Side chains at the interface of a minibinder and ISG15

A leucine on a short loop of ISG15, an interferon-induced ubiquitin-like protein, offers a binder a hydrophobic knob to close around. Beside it lie nonpolar side chains on beta strands, bordered by polar and charged loops. A 67-residue minibinder is modelled against this surface, which it meets mainly with its second and third helices. All structures here are computed, and each effect on binding is a model's judgment of the interface rather than a measurement.

The target sequence is: MGRNLKVKMLGGQEILVPLKDSMLASELKQQITQQIGVPAFQQLLVHQDTRKVLQDGVPLVCQGLGPDSTVLLMVQSCKDPLSILVRNNKGRSSTYVVQLTQRVAELKLQVCQKEHVQADQFWLSFEGKPMEDAHQLGEYGLTTMCTVFMNLRLRGGGAGPGGPRGGRPTEHQEYSCSTLCSTILHPSGEIGGGVEEGVVRGDPGSLGESAG

The starting binder is: SSLLLRIIEAEFRNILDFLEREGDIERSIEMFQELSEYFRENDEFGSAFVDMIEEFDRRIREVRARQ

Predicted starting complex, target first:
């Protein structure tokens, strides 16, 4: 009755995804994520009849898929180590070994160790998009030797100017040193990099002694 | 290249042998999914890949029928 695309997985499991006009393969991957919980970056989709890997940015109909078509899904572990670059605020890049399945927060901890900064003092971006702590690295499309940018927060303290400022697509951008061209709007991202644990800003005296 | 494909096909046979010998469907699926990463950027192998998927599914059904 309805227009559905069949998605087959190893072991015989099948799901149906409602097919809409001009649906992209990336949208199909999001629907699959909603139904079975596999992140899109771990999905390899192959057209059963044409035997071609589906391309994310192309409409399914342009790739030969319609209501009677079947797509084969392979779930990839994506655990192989990947080398990336993180460019600090002074323009120097350092290499980090990561897995696409790890979370952005975990990469930030690696950066903290190498750059001797605290996680609440910076945020990461890739291709102009802020990277959210709870998301996995693979969600951003990182590739071998790509460059992720380290952006320092302004010295406004944990509660700084970055509080939700309302209405703009990037209502939290004010608390980062990155400026307004970061116009993305993410409901979950409105607190980005805000209050982490360990807001010990109240101890200026302990810094002065620095006995080691 | 055709050498890479032969290596992949040999590994696929090893996975099928493991599945037949051990009957461990879940582990066999994990092994094949790891092998499939070679096809991510090698579209020229797509036909071989689909053949492998179809054969793998058939073998899984046969193993299930015996359990």
């Amino acid at each position: 009755m309805g227009r559905n695309l069949k998605v087959k997985m190893l072991g015989g499991q099948e799901i149906l995804v409602p097919l809409k006009d001009s649906m992209l393969a990336s949208e199909l991957k999001q629907q699959i994520t909603q139904q079975i919980g596999v992140p899109a970056f771990q999905q390899l989709l192959v057209h059963q009849d044409t035997r071609k890997v589906l391309q994310d940015g192309v409409p399914l109909v342009c790739q030969g898929l319609g209501p009677d078509s079947t797509v084969l899904l392979m779930v990839q572990s994506c655990k192989d180590p990947l080398s990336i670059l993180v460019r600090n605020n002074k323009g120097r890049s350092s290499t980090y070994v990561v897995q696409l399945t790890q979370r952005v927060a975990e990469l930030k901890l690696q950066v903290c160790q190498k750059e001797h900064v605290q996680a609440d003092q910076f945020w990461l971006s890739f291709e102009g998009k802020p990277m959210e702590d709870a998301h996995q690295l693979g969600e951003y499309g990182l590739t071998t030797m790509c460059t992720v940018f380290m952006n320092l927060r302004l010295r406004g303290g944990g509660a700084g100017p970055g509080g939700p400022r309302g209405g703009r697509p990037t209502e939290h951008q004010e608390y980062s040193c990155s400026t307004l061209c970061s116009t993305i709007l993410h409901p979950s991202g409105e607190i980005g990099g805000g209050v982490e644990e360990g807001v010990v800003r109240g101890d200026p005296g302990s810094l002065g002694e620095s006995a080691g | 290249s055709s050498l890479l494909l032969r290596i992949i096909e040999a590994e696929f046979r090893n996975i099928l042998d493991f599945l037949e010998r051990e009957g461990d469907i879940e582990r066999s699926i994990e092994m094949f999914q790891e092998l499939s990463e070679y096809f991510r950027e090698n579209d020229e192998f797509g036909s071989a890949f689909v053949d492998m998927i179809e054969e793998f599914d058939r073998r899984i059904r046969e193993v299930r029928a015996r359990q």

Each mutant is compared with the parent, meaning the best design so far, and its replacements are carried forward only if it becomes the new parent.

What happens with isoleucine in place of Asp57, a third-helix residue that rests against the target's Leu10 and hydrogen-bonds to the backbone of Gly11? Predicted binding is greatly reduced, and the mutant cannot be placed on the target with confidence. A bulky, wholly nonpolar side chain may be a poor neighbor for the exposed backbone of this loop.

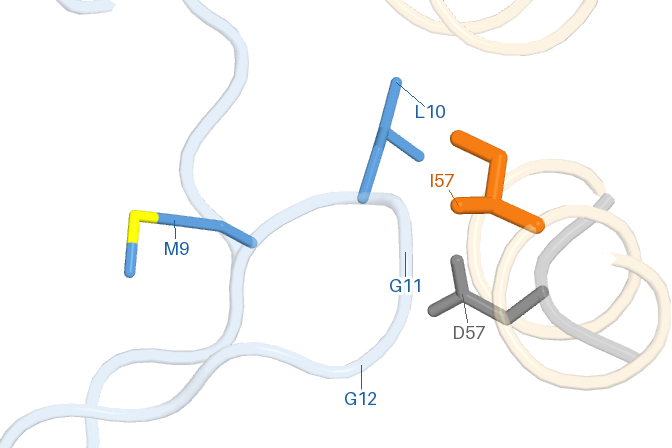
Isoleucine (orange) in place of Asp57 (gray), laid onto the parent's pose, with target residues Met9, Leu10, Gly11 and Gly12 in blue. The close-ups each come from a single predicted structure, whose polar contacts are dashed; the discussion ignores those that don't recur across predictions.

The binder's Gly46, early in the third helix, only grazes the target's Arg51. What does glutamate in its place do? Predicted affinity is lower. The glutamate lies against the target's Val53 and hydrogen-bonds to its backbone, but the binder's Asp43 loses its own bond to that residue, and packing on the target's Val46 and Leu72 is partly lost. The added side chain seems to cost its neighbors more than it contributes.

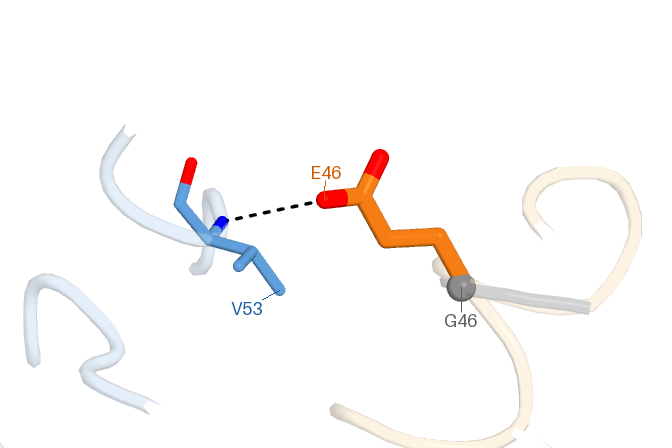
Glutamate in place of Gly46 near target Val53, with the parent laid onto the new pose.

How about aspartate in place of Gly46 together with glutamate in place of Ser47, which touches the target's Arg51 and hydrogen-bonds to it through the backbone? The pair is computed to be unfavorable. Glu47 forms a salt bridge with Arg51, while Asp46 makes little contact. The binder again loses the bond from Asp43 to target Val53 and the packing of Val50 on target Leu72. This hints that position 46 is best left small, though the two replacements cannot be separated.

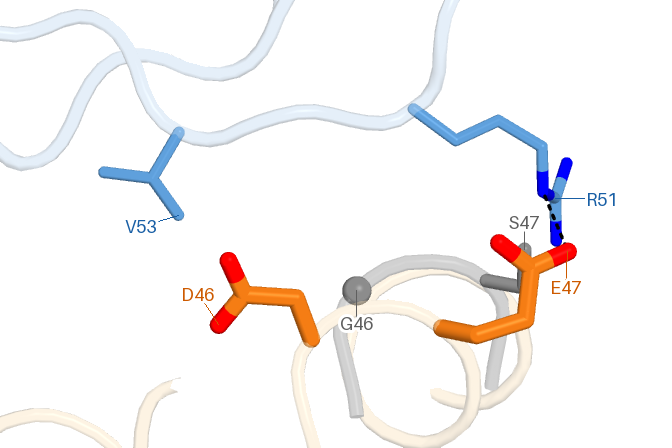
Aspartate in place of Gly46 and glutamate in place of Ser47, with target Arg51 and Val53.

On the second helix, Phe32 lies against the target's Leu10 and Met74. What follows from glutamate in its place? Predicted binding is reduced, and no reliable bound arrangement emerges. The likely difficulty is that a carboxylate must shed water to sit between two nonpolar side chains, with no opposite charge to compensate.

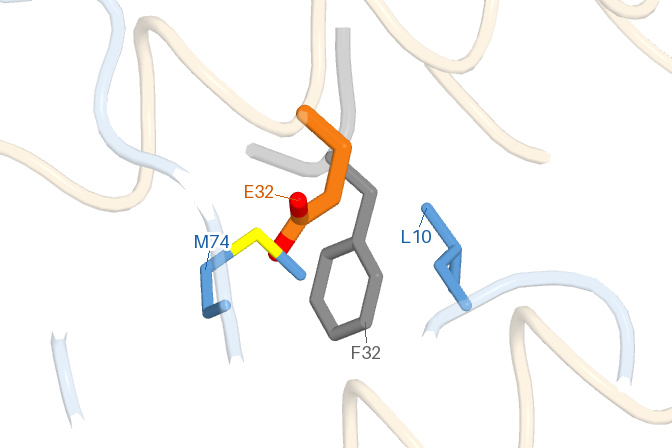
Glutamate in place of Phe32, with target Leu10 and Met74.

What is the effect of asparagine in place of Asp51, which forms a salt bridge from the third helix to the target's Arg51? Predicted binding is essentially unchanged, so the parent stays. The asparagine hydrogen-bonds to the same arginine, and the binder's Ile53 gains contact with target Leu10. A neutral hydrogen-bond acceptor of similar shape can apparently stand in for the charge.

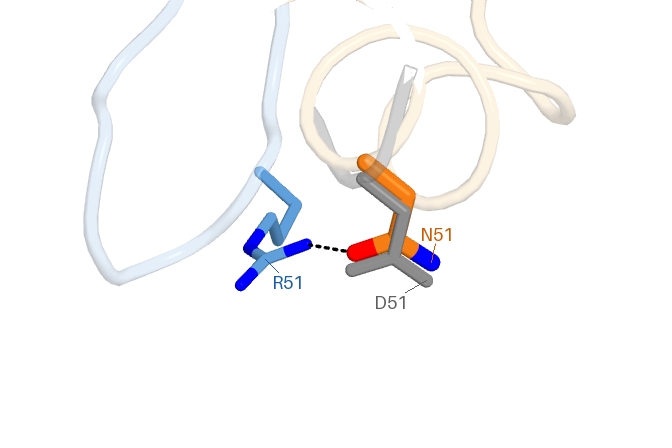
Asparagine in place of Asp51, with target Arg51.

Phe56, further along the third helix, also leans on the target's Leu10. How does aspartate in its place fare? Predicted affinity is much lower, and the model finds no convincing way to seat the mutant. A short, charged side chain probably cannot cover the leucine as the broad aromatic ring does.

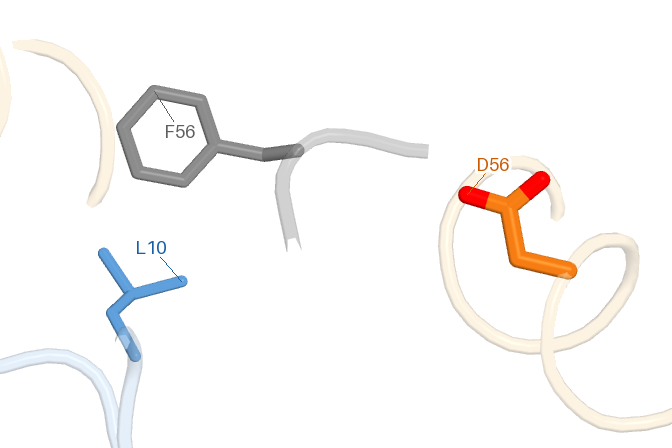
Aspartate in place of Phe56, laid onto the parent's pose, with target Leu10.

What about tryptophan in place of Gln33, a second-helix residue that sits against the target's Val75? This is computed to be strongly unfavorable. The modelled complex is too uncertain to supply contacts, but the large, rigid indole may not fit where the slender glutamine lies along the target's strand.

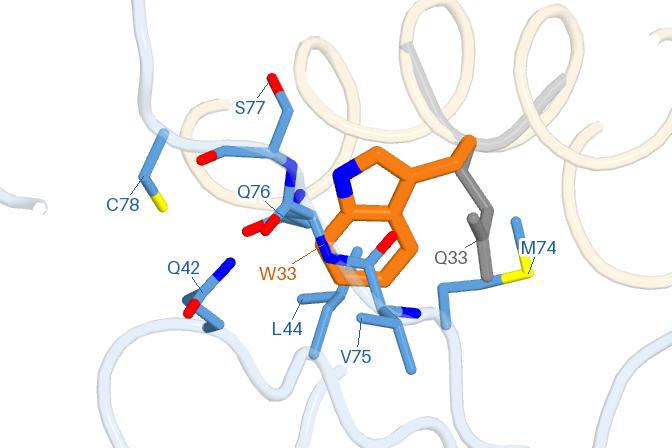
Tryptophan in place of Gln33, laid onto the parent's pose, with target Gln42, Leu44, Met74, Val75, Gln76, Ser77 and Cys78.

How does the binder respond to leucine in place of Phe32, the ring that touches target Leu10 and Met74? Predicted binding is reduced. The leucine keeps both partners, and the binder's Ile53 also reaches Leu10, so the contacts alone do not explain the drop. Taken with the glutamate mutant, it suggests that this position needs the ring's size or shape as well as its nonpolar character.

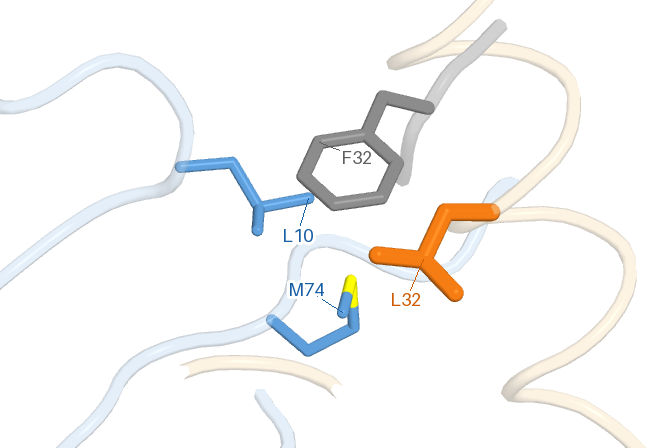
Leucine in place of Phe32, with target Leu10 and Met74.

What comes of histidine in place of Asp51, the salt-bridge partner of the target's Arg51? Predicted affinity is far lower, with no dependable placement of the binder. Since asparagine is tolerated, loss of charge is unlikely to be the whole reason. The bulkier ring may be unable to meet the arginine as the two smaller side chains do.

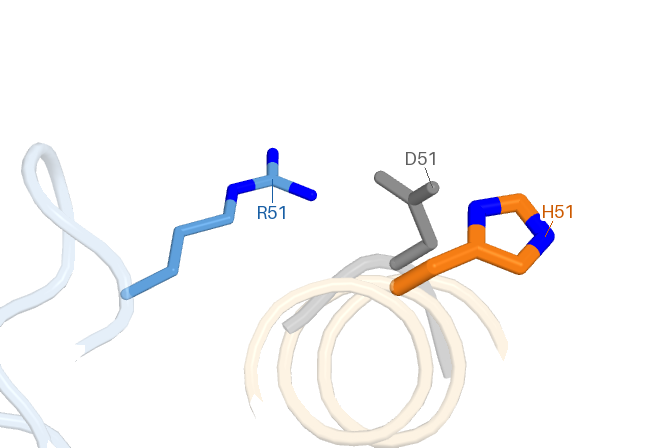
Histidine in place of Asp51, with target Arg51.

And what of lysine in place of Asp51 combined with leucine in place of Phe56, altering the binder's contacts with target Arg51 and Leu10 at once? The combination is computed to be unfavorable, and its bound position is uncertain. Lysine could repel the arginine, and leucine could cover Leu10 less fully, but neither replacement is tested alone.

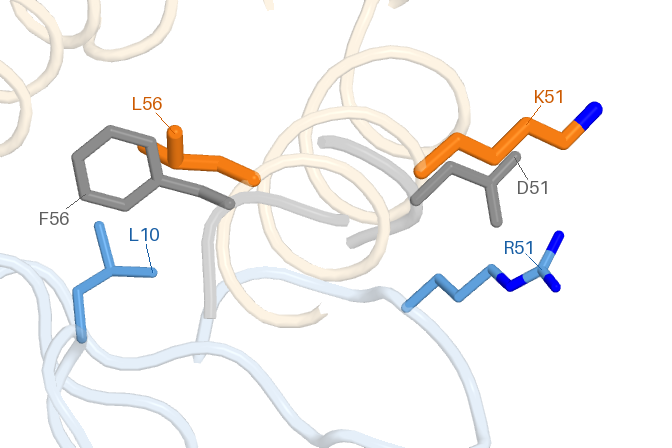
Lysine in place of Asp51 and leucine in place of Phe56, with target Leu10 and Arg51.

Asp43, in the loop between the binder's second and third helices, lies against the target's Lys52, forms a salt bridge with it and hydrogen-bonds to the backbone of Val53. What does proline in its place do? Predicted binding is improved, and this mutant becomes the parent. Proline gives up those polar contacts and only brushes Val53, while the binder's Arg40 gains packing on target Leu44. The contacts do not readily account for the gain; proline may stiffen the loop in a shape that suits the interface.

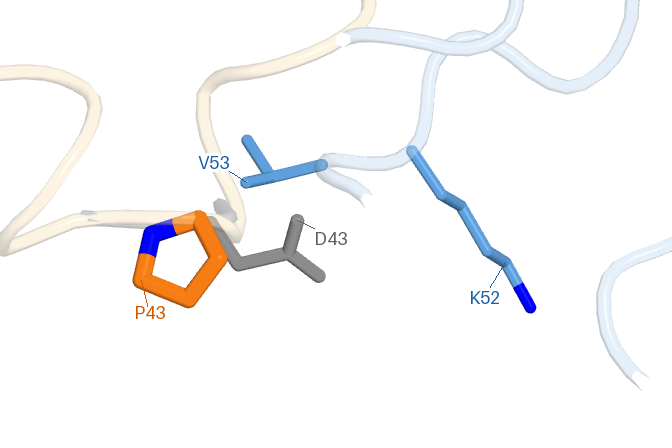
Proline in place of Asp43, with target Lys52 and Val53.

In this parent, Gln33 touches the target's Leu10 and Val75 and hydrogen-bonds to the Val75 backbone. What happens with methionine in place of Gln33? The mutant has lower predicted affinity. Methionine retains only the packing on Val75, and nearby contacts rearrange, with the binder's Arg40 shifting its packing from target Leu44 to Gln76. A polar tip may suit this stretch of backbone better than a nonpolar one of similar reach.

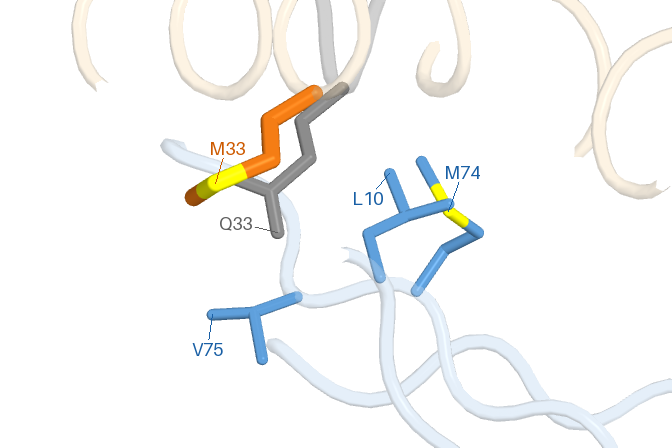
Methionine in place of Gln33, with target Leu10, Met74 and Val75.

What if alanine in place of Gln33 accompanies aspartate in place of Glu54, a third-helix residue in light contact with the target's Gln48 and Arg51? Predicted binding is sharply reduced. The binder shifts on the target, and both shortened side chains make only faint contact. Its Ser47 gains a backbone bond to target Arg51, but its Glu37 loses a bond to Ser77 and its Ile53 comes away from Met74. The shorter residues may no longer hold the helices in register, though either could be responsible.

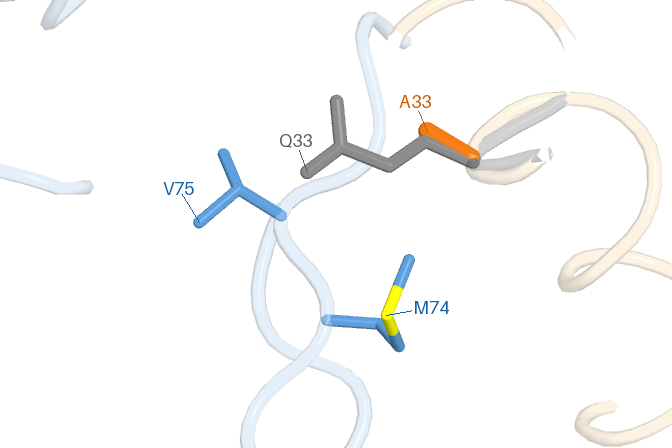
Alanine in place of Gln33 near target Met74 and Val75, with the parent laid onto the new pose.

Phe49 reaches from the third helix to the target's Leu44, Val46 and Met74. How does glutamine in its place compare? The replacement is computed to be unfavorable. Glutamine merely skims those residues, and the binder's Gln33 loses its bond to the target's Val75 backbone. This nonpolar patch of sheet appears to prefer a broad hydrophobic ring to an amide.

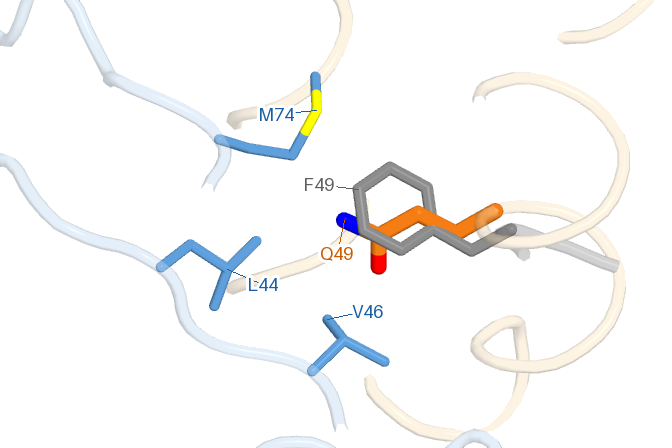
Glutamine in place of Phe49, with target Leu44, Val46 and Met74.

What results from valine in place of Gln33, beside target Leu10 and Val75, along with glutamine in place of Ile60, which just reaches target Gly11 from the third helix? Predicted affinity is much lower, and the model gives no trustworthy complex. Valine is short, nonpolar and a relatively poor helix former, so a loss would fit the other mutants at position 33, but Gln60 may contribute too.

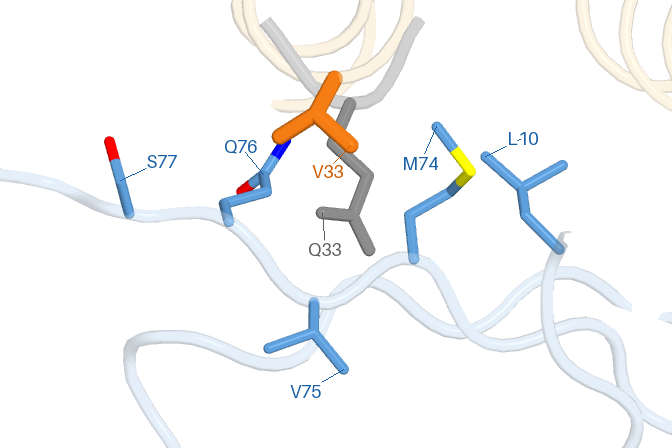
Valine in place of Gln33, with target Leu10, Met74, Val75, Gln76 and Ser77.

The binder's Ile53, midway along the third helix, sits on the target's Leu72 and Met74. What does phenylalanine in its place do? Predicted affinity is higher, and the replacement joins Pro43 in a new parent. The ring keeps Leu72 and trades Met74 for the target's Lys8, Met9 and Leu10. The binder also gains hydrogen bonds from Glu54 to target Gln48 and from Asp57 to the Gly12 backbone, while Gln33 loses its bond to Val75 and Arg40 its packing on Leu44. The larger side chain probably fills space between the sheet and the leucine's loop.

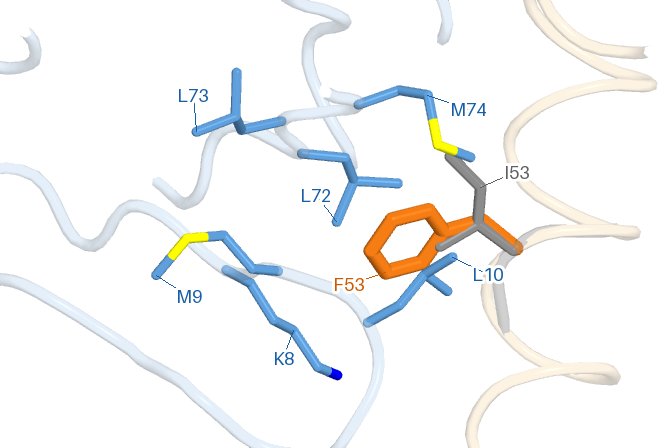
Phenylalanine in place of Ile53 near target Lys8, Met9, Leu10, Leu72, Leu73 and Met74, with the earlier binder laid onto the new pose.

On the second helix, Glu37 now only grazes the target's Gln76 and Cys78, while Arg40 hydrogen-bonds to Gln76. What about lysine in place of Glu37 with threonine in place of Arg40? The pair is computed to be favorable, and both are carried forward. Lys37 forms a salt bridge with the target's Asp80, and Thr40 preserves the bond to Gln76. Reversing a charge near an acidic residue is a plausible reason, although neither replacement can be credited separately.

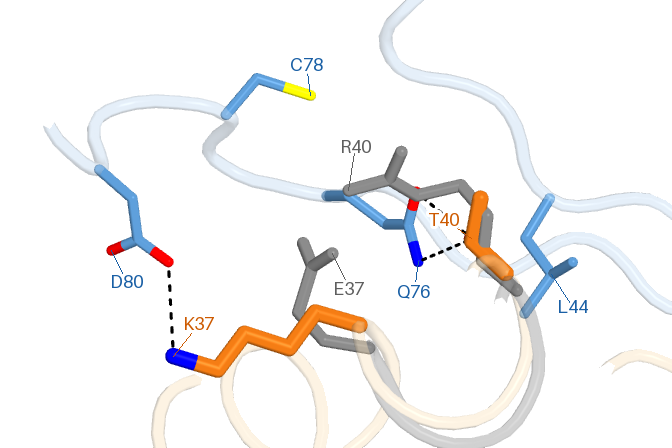
Lysine in place of Glu37 and threonine in place of Arg40, with target Leu44, Gln76, Cys78 and Asp80.

The parent's Asp57 now forms a salt bridge with the target's Lys8 and hydrogen-bonds to the Gly11 backbone. What follows from threonine in its place? Predicted binding is about unchanged, and the parent keeps aspartate. Threonine only lightly contacts target Leu10, Gly11 and Gly12, but the binder's Arg61 no longer sits near the like charge of Lys8, which may offset the lost bonds. Its small size and hydroxyl could explain why it is tolerated where isoleucine is not, though the two mutants have different parents.

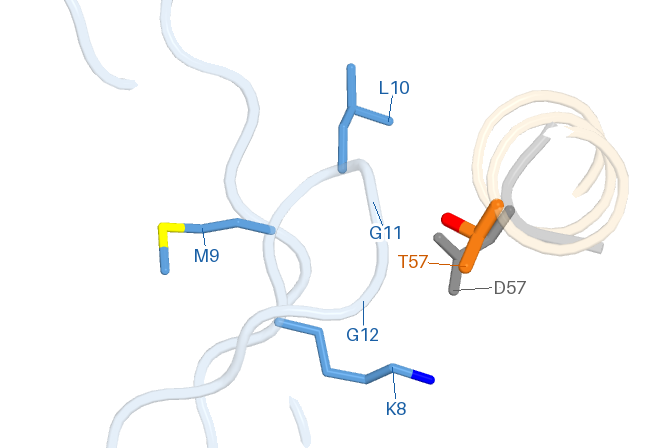
Threonine in place of Asp57, with target Lys8, Met9, Leu10, Gly11 and Gly12.

The best design overall has lysine in place of Glu37, threonine in place of Arg40, proline in place of Asp43 and phenylalanine in place of Ile53. Its predicted binding is greatly improved over the start, and its interface is modelled with confidence.

Its sequence is: SSLLLRIIEAEFRNILDFLEREGDIERSIEMFQELSKYFTENPEFGSAFVDMFEEFDRRIREVRARQ

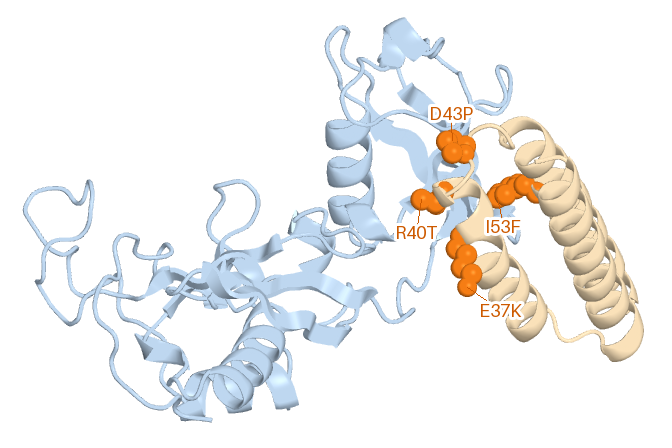
The whole final complex, with the target pale blue, the binder pale orange and the side chains that differ from the start as orange spheres.

What, then, does this target want from a binder? The predictions favor an aromatic core, with phenylalanines at binder positions 32, 53 and 56 around the target's Leu10, and another at 49 over its Leu44, Val46 and Met74. Around that core they favor glutamine at 33 beside target Val75, aspartate or asparagine at 51 facing target Arg51, and a small polar residue, aspartate or threonine, at 57 by the leucine's loop. Proline suits the binder's loop at 43, and lysine at 37 with threonine at 40 suits the edge formed by the target's Asp80 and Gln76.

The predictions argue against smaller or polar substitutes for the core rings, acidic residues in place of Gly46, nonpolar residues at 33, histidine at 51 and isoleucine at 57. Salt bridges alone are a poor guide here, since some can be lost at no computed cost and a new one need not bring a gain. Covering the hydrophobic surface, with polar neighbors that fit its edges, is what most consistently goes with better predicted binding.